Successive edits to a three-helix minibinder against a BON domain-containing protein

The target was a BON domain-containing protein from the Terrabacteria group, and the binder was a minibinder of 72 residues.

Target sequence: MRKLRLLELSSSPLAREVELLRRLQAATASGTERLRLTIAGRDLFLDGFVDSLDQKFQVEKACRELAPESYLVNRLRVATAEERQVS
Starting binder sequence: SLLSEREVLDILREPVQRIFRARSPEERKAAARDFVRAFREILAKQPQYRKMYEETTAVFAQEPEFREVIRQ

Predicted starting complex, target first:
């Protein structure tokens, strides 16, 4: 079964951004409320918080599989126990 | 006034983010309605963005709860 790539979905930057957010939400343990994704040309920026290094790796892996042609800039931070309590 | 594609994306990014950060189904539907309304207002003045609208709503329509919002 072929994975659906961002280039195959559409030429529209908005539709690509939405589809990537939807797939990241499906591929990770939490909602995407603490993740921000921005597509700028070939660059894909990930910002926000995750709960563990494992989760950071899983989000990065999902982005690389979904958008292999993009330059991924992973700026995700692992939330401390205190930061997780607030969310 | 007429909007560039970049300006359209900037305007629409906020409602998209509200859809994904919503904490209840009601909040999510309200954000989706706001997104569709904002985009349709742009389309009324600038129909060149219709393909972007169709492609973006097709992505959202994969979720059943959004099909009703988009159909209206």
């Amino acid at each position: 079964m072929r994975k659906l790539r961002l280039l195959e979905l559409s030429s529209s930057p908005l539709a690509r951004e939405v589809e990537l957010l939807r797939r990241l939400q499906a591929a990770t343990a939490s909602g995407t409320e603490r993740l921000r994704l921005t597509i700028a040309g070939r660059d894909l920026f990930l910002d926000g918080f995750v709960d563990s290094l494992d989760q950071k790796f899983q989000v990065e892996k999902a982005c690389r599989e979904l958008a292999p042609e993009s330059y991924l800039v992973n700026r995700l931070r692992v939330a401390t126990a205190e930061e997780r309590q607030v969310s | 006034s007429l909007l560039s594609e970049r300006e359209v994306l900037d305007i629409l990014r906020e409602p998209v983010q509200r859809i994904f950060r919503a904490r209840s189904p009601e909040e999510r539907k309200a954000a989706a309605r706001d997104f569709v309304r904002a985009f349709r207002e742009i389309l009324a003045k600038q129909p060149q963005y219709r393909k972007m609208y169709e492609e973006t709503t097709a992505v959202f329509a994969q979720e059943p709860e959004f099909r009703e919002v988009i159909r209206q």

Every structure and every binding outcome in this talk was computed from predicted models; none has been measured at the bench.

1. Logged Q17Y, on the binder's first helix. Predicted affinity for the target: improved by a wide margin, so the swap was carried forward. Gln17 had made only glancing contact with the target's Glu17, Leu21, Leu35 and Leu37. Tyr17 packed on target Leu21 and Arg36, and its side chain hydrogen-bonded to the backbone of target Leu37. Nearby, binder Phe20 gained contact with target Gln25, and binder Arg21 bonded to the backbone of target Glu33, though it also came close to the like-charged Arg36. A likely reason is that tyrosine offers both an aromatic face and a polar hydroxyl to a patch that can use both.

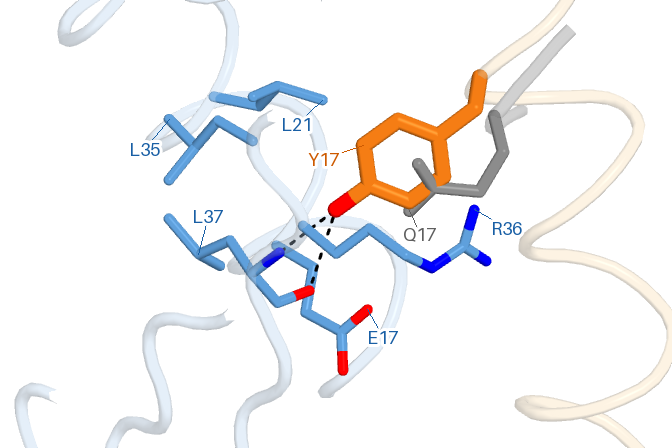
Close-up of Q17Y with target Glu17, Leu21, Leu35, Arg36 and Leu37; the old side chain is gray, the new one orange and the target's residues blue. Throughout, dashed lines are the polar contacts of just the one model drawn; some don't hold up in repeat predictions, and the text doesn't count them.

2. Against the target, the T56M variant was predicted to perform far worse than the best design so far, which stayed as it was. Thr56, on the third helix, had packed on target Leu14 and Ala15 while its side chain hydrogen-bonded to the backbone of Ala15. With Met56 the model gave no trustworthy placement, so there were no new contacts to read. Methionine is longer and cannot make that hydrogen bond, which may be part of the trouble.

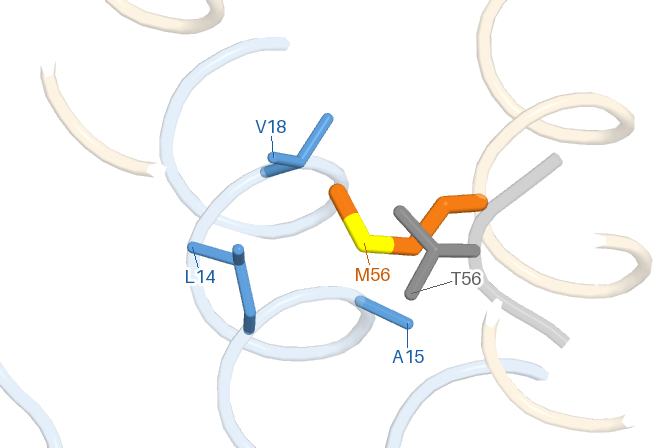
Close-up of T56M with target Leu14, Ala15 and Val18.

3. What was modeled next was V16L, on the first helix, and it appeared to impair binding to the target. The swap was dropped. Val16 had packed on target Val18; Leu16 kept that contact and added target Leu21. Around it, binder Phe20 gained a backbone hydrogen bond to target Gln25, and binder Glu63 a salt bridge with target Arg22. Against that, binder Leu9 lost target Pro13, and binder Arg21 lost its bond to the backbone of Glu33 along with its closeness to Arg36. The extra bulk may have nudged the neighbors, but such a mixed tally does not really explain the result.

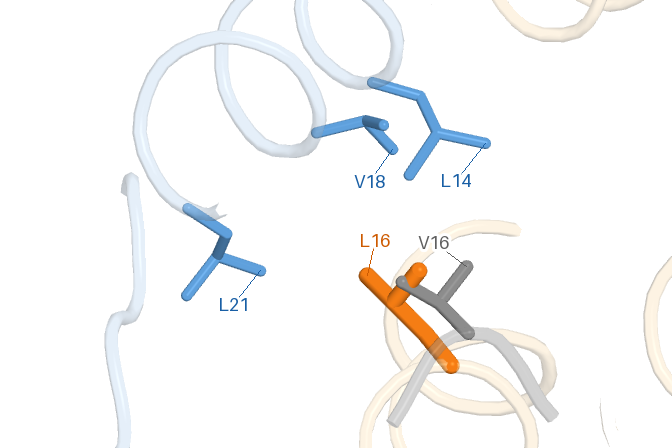
Close-up of V16L with target Leu14, Val18 and Leu21.

4. Entry: L9F, first helix, binder against the target: a predicted regression from the best design so far, and not kept. Leu9 had packed on target Pro13 and Leu14; Phe9 held both and reached target Glu17 as well. Elsewhere, Phe20 gained a backbone hydrogen bond to target Gln25, while binder Phe35 lost target Leu14. Binder Glu55 traded its contacts with target Ser12, a hydrogen bond included, for packing on Ser11. One inference is that the larger ring gained local contact at its neighbors' expense.

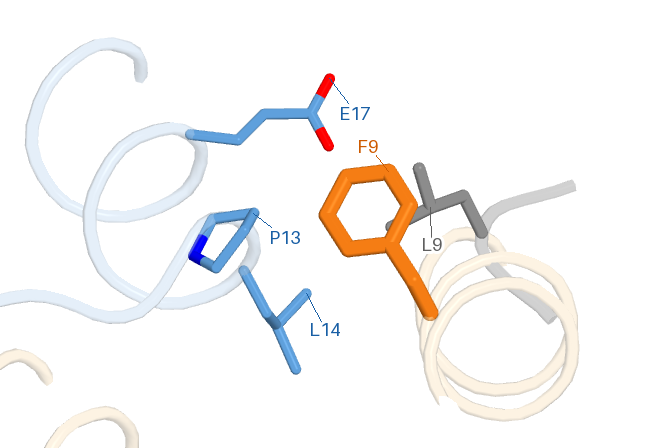
Close-up of L9F with target Pro13, Leu14 and Glu17.

5. As for K51S and F60Y, both on the third helix, the binder ended up with much worse predicted binding, and neither swap was kept. Lys51 had hydrogen-bonded to target Ser11; Ser51 held no steady contact. Phe60 had packed on target Val18, and Tyr60 touched Val18 and Arg22. The larger change was at binder Phe20, which left target Val18 and Arg22 for Thr32 and Glu33. Binder Phe35 lost target Leu14, and binder Arg23 picked up the backbone of Ser87. Serine is probably too short to replace lysine's reach, but the two swaps came together and the damage cannot be assigned to either.

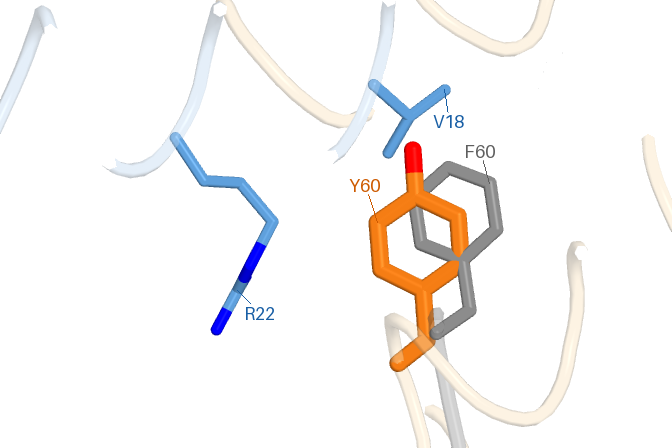
Close-up of F60Y with target Val18 and Arg22.

6. Predicted binding by the R13Y variant trailed that of the best design so far by a wide margin, and the swap was set aside. Arg13, on the first helix, had formed a salt bridge with target Glu17. Tyrosine carries no positive charge, so that salt bridge could not survive. Whether this was the cause is unclear, because the model gave no dependable pose for Tyr13 and so no contacts to compare.

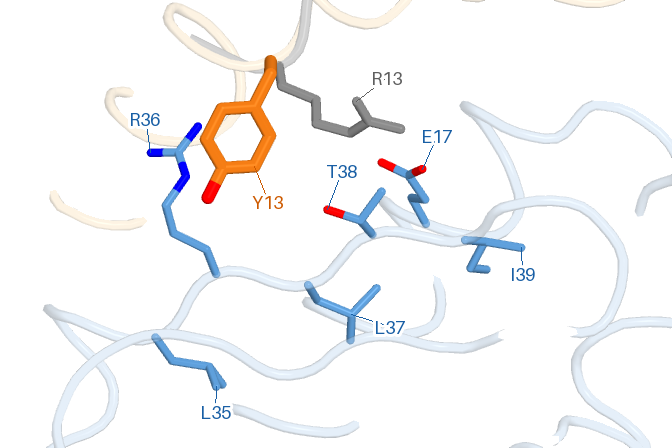
Close-up of R13Y, with the variant laid onto the earlier design's pose, and target Glu17, Leu35, Arg36, Leu37, Thr38 and Ile39.

7. Logged R21I, first helix. Predicted affinity for the target: much worsened, and the best design so far stood. Arg21 had hydrogen-bonded to the backbone of target Glu33 while sitting near the like-charged Arg36. Ile21 only brushed target Glu33 and Arg34. The neighbors suffered too: binder Tyr17 lost both its packing on target Leu21 and its bond to the Leu37 backbone, and binder Glu55 lost its hydrogen bond to target Ser12. The loss of Tyr17's contacts may well have counted for more than anything at position 21 itself.

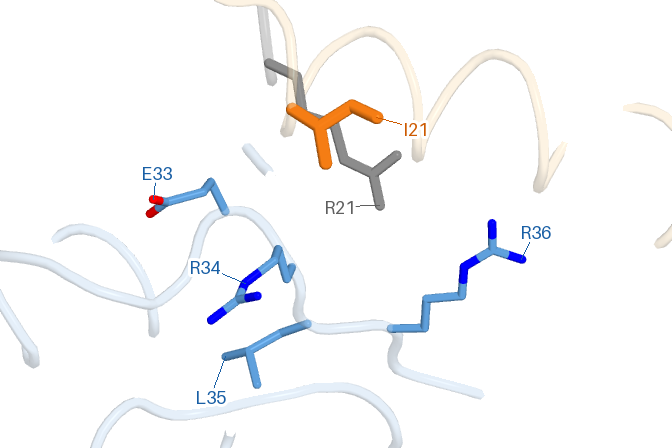
Close-up of R21I with target Glu33, Arg34, Leu35 and Arg36.

8. Against the target, the R13L variant was predicted to perform about on par with the best design so far, which was left unchanged. Here Arg13's salt bridge with target Glu17 gave way to Leu13 packing on target Leu14 and Glu17. Binder Arg21 also gained packing on Glu33 and a hydrogen bond to the backbone of Leu35. Greasy contact seems able to make up for the lost charge pair, so losing the salt bridge alone does not explain the poor showing of tyrosine here.

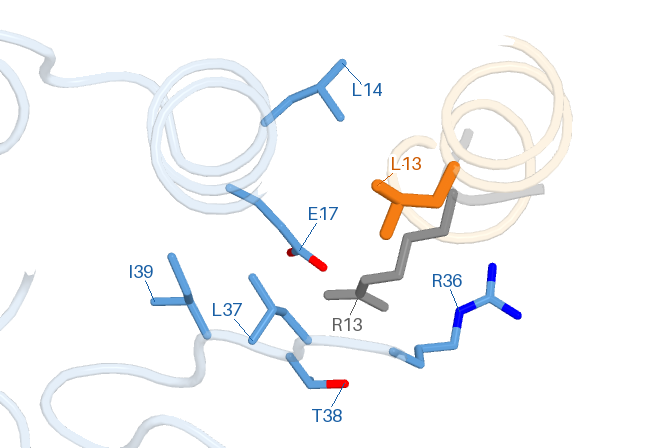
Close-up of R13L with target Leu14, Glu17, Arg36, Leu37, Thr38 and Ile39.

9. What was modeled here was Y17K with F20H, both on the first helix, and the pair appeared to impair binding to the target severely. Neither was kept. Tyr17 had packed on target Leu21 and Arg36 and bonded to the Leu37 backbone; Lys17 kept only Arg36, a residue of its own charge. Phe20 had packed on target Val18, Leu21, Arg22 and Gln25; His20 kept only Leu21. Binder Arg21 and Glu55 also lost their hydrogen bonds to the Glu33 backbone and to Ser12. Swapping aromatic bulk for a charge and a smaller, more polar ring plausibly hurt, though the shares cannot be separated.

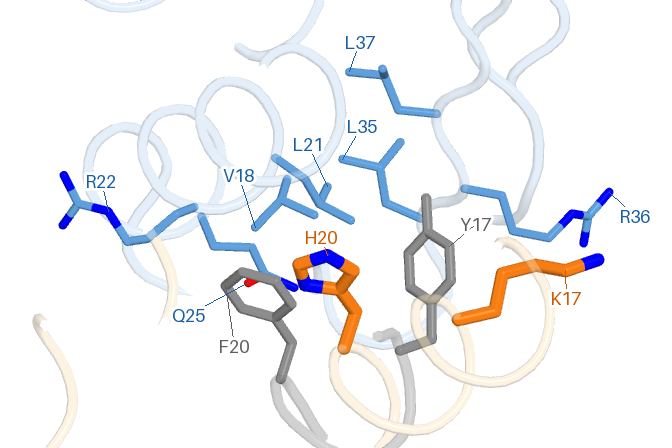
Close-up of F20H and Y17K with target Val18, Leu21, Arg22, Gln25, Leu35, Arg36 and Leu37.

10. Entry: L9I with L12Y, first helix, binder against the target: a predicted regression from the best design so far, so both were dropped. Ile9 packed on target Pro13 and Leu14 just as Leu9 had. Leu12 had packed on target Leu14, but Tyr12 merely grazed it. Binder Phe35 and Phe39 lost Leu14 as well, and Glu55 lost its bond to Ser12, while Arg21 gained Glu33 and the Leu35 backbone. The weakened grip on Leu14 is a reasonable suspect, but the two swaps were never modeled apart.

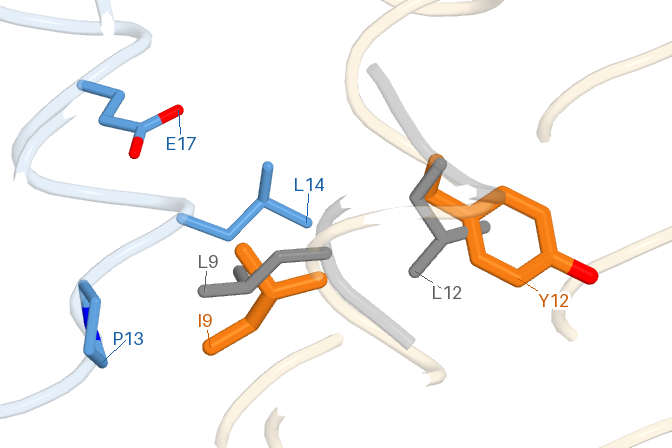
Close-up of L9I and L12Y with target Pro13, Leu14 and Glu17.

11. As for Y17I, the binder ended up with worse predicted binding, and Tyr17 stayed. Ile17 packed on target Arg36 but gave up Leu21 and the hydrogen bond to the Leu37 backbone. Binder Glu63 gained a salt bridge with target Arg22, and binder Glu55 lost Ser12. Isoleucine is greasy but has neither ring nor hydroxyl, which probably explains much of the drop.

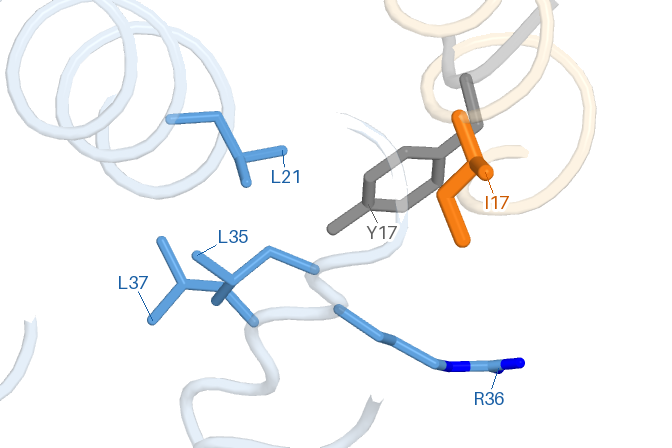
Close-up of Y17I with target Leu21, Leu35, Arg36 and Leu37.

12. Predicted binding by the variant with E41A and E55A surpassed that of the best design so far, and both swaps were carried forward alongside Tyr17. Position 41, on the second helix, had no steady target contact before or after. Glu55, on the third, had hydrogen-bonded to target Ser10 and Ser12, including the Ser12 backbone; Ala55 barely met Ser12 and Ala15. The contacts do not explain a gain that came with fewer bonds, and nothing shows which swap mattered.

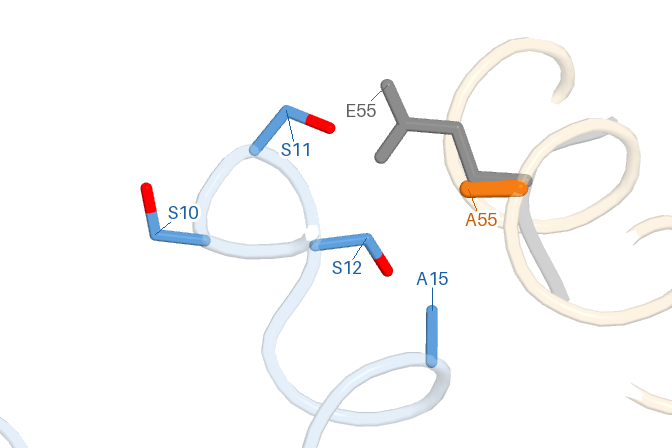
Close-up of E55A with target Ser10, Ser11, Ser12 and Ala15.

13. Logged E7Q, first helix. Predicted affinity for the target: maintained, near enough, and the best design so far was not replaced. Neither Glu7 nor Gln7 held a steady target contact. Binder Gln62 did lose a hydrogen bond to target Arg22, with little apparent cost. Removing a charge that faces nothing on the target would be expected to matter little.

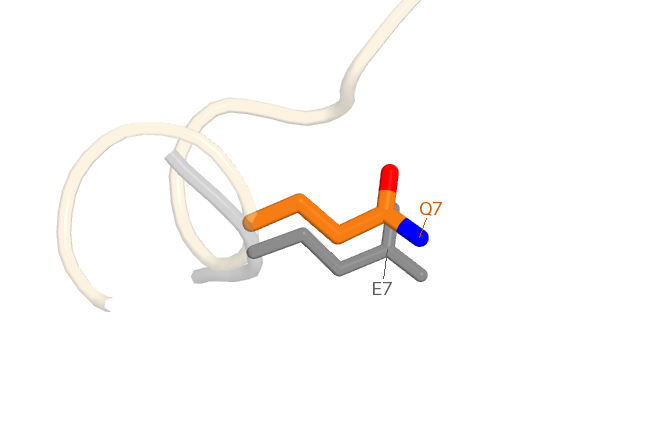
Close-up of E7Q, where no target residue is close enough to be drawn.

14. Against the target, the variant with E14K and T56L was predicted to perform far worse than the best design so far, and neither swap was kept. Glu14, on the first helix, had formed a salt bridge with target Arg36; Lys14 had no steady contact. Leu56 still packed on target Leu14 and Ala15 but lost the bond to the Ala15 backbone. Binder Phe35 and Met52 also let go of Leu14, Gln62 lost Glu19, and Arg21 gained the Leu35 backbone. Reversing a charge opposite an arginine and losing a hydrogen bond could each do harm; the pair leaves their shares unknown.

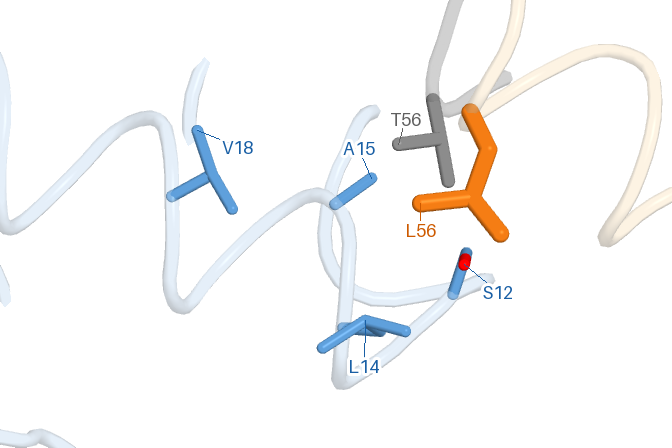
Close-up of T56L with target Ser12, Leu14, Ala15 and Val18.

15. What was modeled next was A61G, on the third helix, and it appeared to impair binding to the target badly. Ala61 stayed in the best design so far. Neither residue touched the target steadily. Instead, binder Thr56 lost its packing on Ala15 and its bond to that residue's backbone, Gln62 lost Glu19, and Glu5 gained Pro13. The effect was therefore probably indirect, passed on through the neighbors.

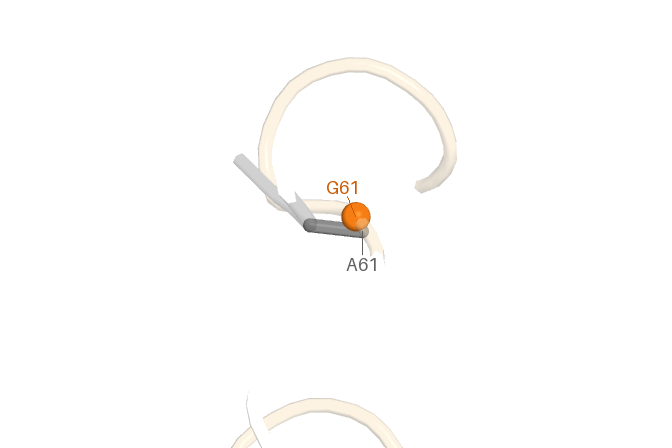
Close-up of A61G, where no target residue is close enough to be drawn.

16. Entry: R13H, first helix, binder against the target: a predicted regression from the best design so far, and Arg13 remained. By now Arg13 paired with target Glu17 and packed on Thr38. His13 hydrogen-bonded to Glu17 and Arg36 and packed on Glu17. Meanwhile binder Glu14 lost its salt bridge with Arg36, and Thr56 its bond to the Ala15 backbone. Histidine may have disturbed the Glu14 pairing by engaging the same arginine.

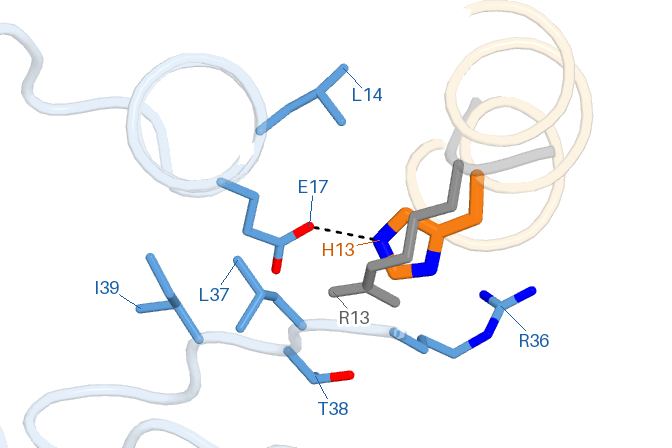
Close-up of R13H with target Leu14, Glu17, Arg36, Leu37, Thr38 and Ile39.

17. As for R21A, first helix, the binder ended up with better predicted binding, and Ala21 joined Tyr17, Ala41 and Ala55 in the best design so far. By this stage Arg21 only skimmed target Glu33, whereas Ala21 packed on it. Little was given up, and a small side chain may simply fit more easily here than the bulkier isoleucine modeled earlier in a slightly different background.

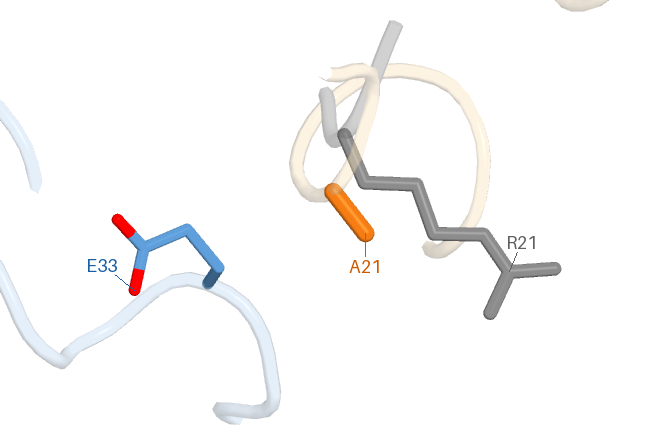
Close-up of R21A with target Glu33.

18. Predicted binding by the variant with D10S and E26K resembled that of the best design so far, which was left as it stood. Position 10 is on the first helix and 26 on the second, and neither had a steady target contact before or after. With nothing on the target to meet, these changes in charge would be expected to count for little.

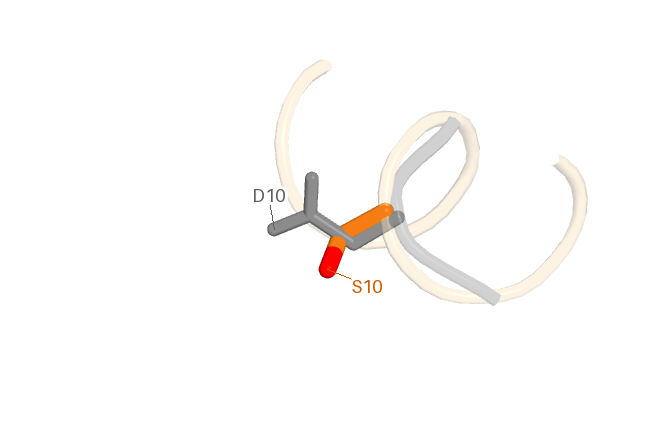
Close-up of D10S, where no target residue is close enough to be drawn.

The overall best design therefore carried Q17Y, R21A, E41A and E55A, and was predicted to bind far better than the start.

Final binder sequence: SLLSEREVLDILREPVYRIFAARSPEERKAAARDFVRAFRAILAKQPQYRKMYEATTAVFAQEPEFREVIRQ

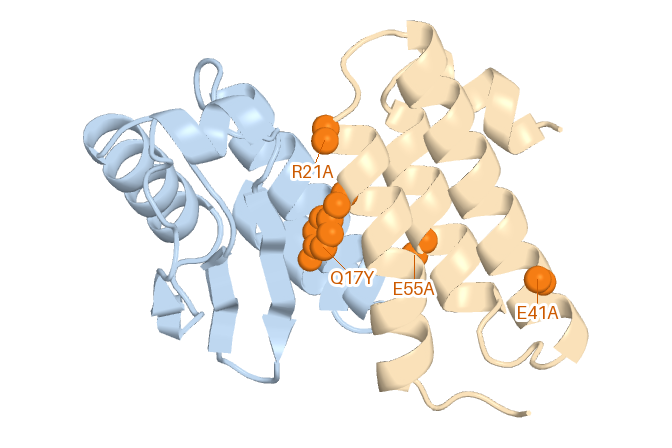
The whole final complex, target in pale blue and binder in pale orange, with the side chains that differ from the start as orange spheres.

So what did this target want from a binder? The predictions favored a greasy core around target Leu14 and Val18, supplied by binder Leu9, Leu12, Val16, Phe35, Met52, Val59 and Phe60. Phenylalanine at 9 and leucine at 16 both fared worse despite added local contact, so extra bulk there is best avoided. The swaps at 12 and 60 were modeled only in company, so the case for leaving those two alone is weaker.

Position 17 favored tyrosine, with its ring against Leu21 and Arg36 and its hydroxyl side reaching the Leu37 backbone; glutamine and isoleucine both did worse. Phe20 covered a broad patch beside it, though its value was never isolated. Position 56 favored threonine, small and able to bond to the Ala15 backbone. Methionine there was far worse, and so was leucine, though that came with a second swap.

Position 13 accepted arginine or leucine, but not tyrosine or histidine. Glu14 suited target Arg36, and a positive charge there looks unwise, if not proven so. At 21, alanine was favored and isoleucine was not. Alanines at 41 and 55 helped as a pair, for reasons the contacts do not show.

Finally, a residue that touches nothing is not always free to change: positions 7, 10 and 26 tolerated their swaps, but glycine at 61 was costly.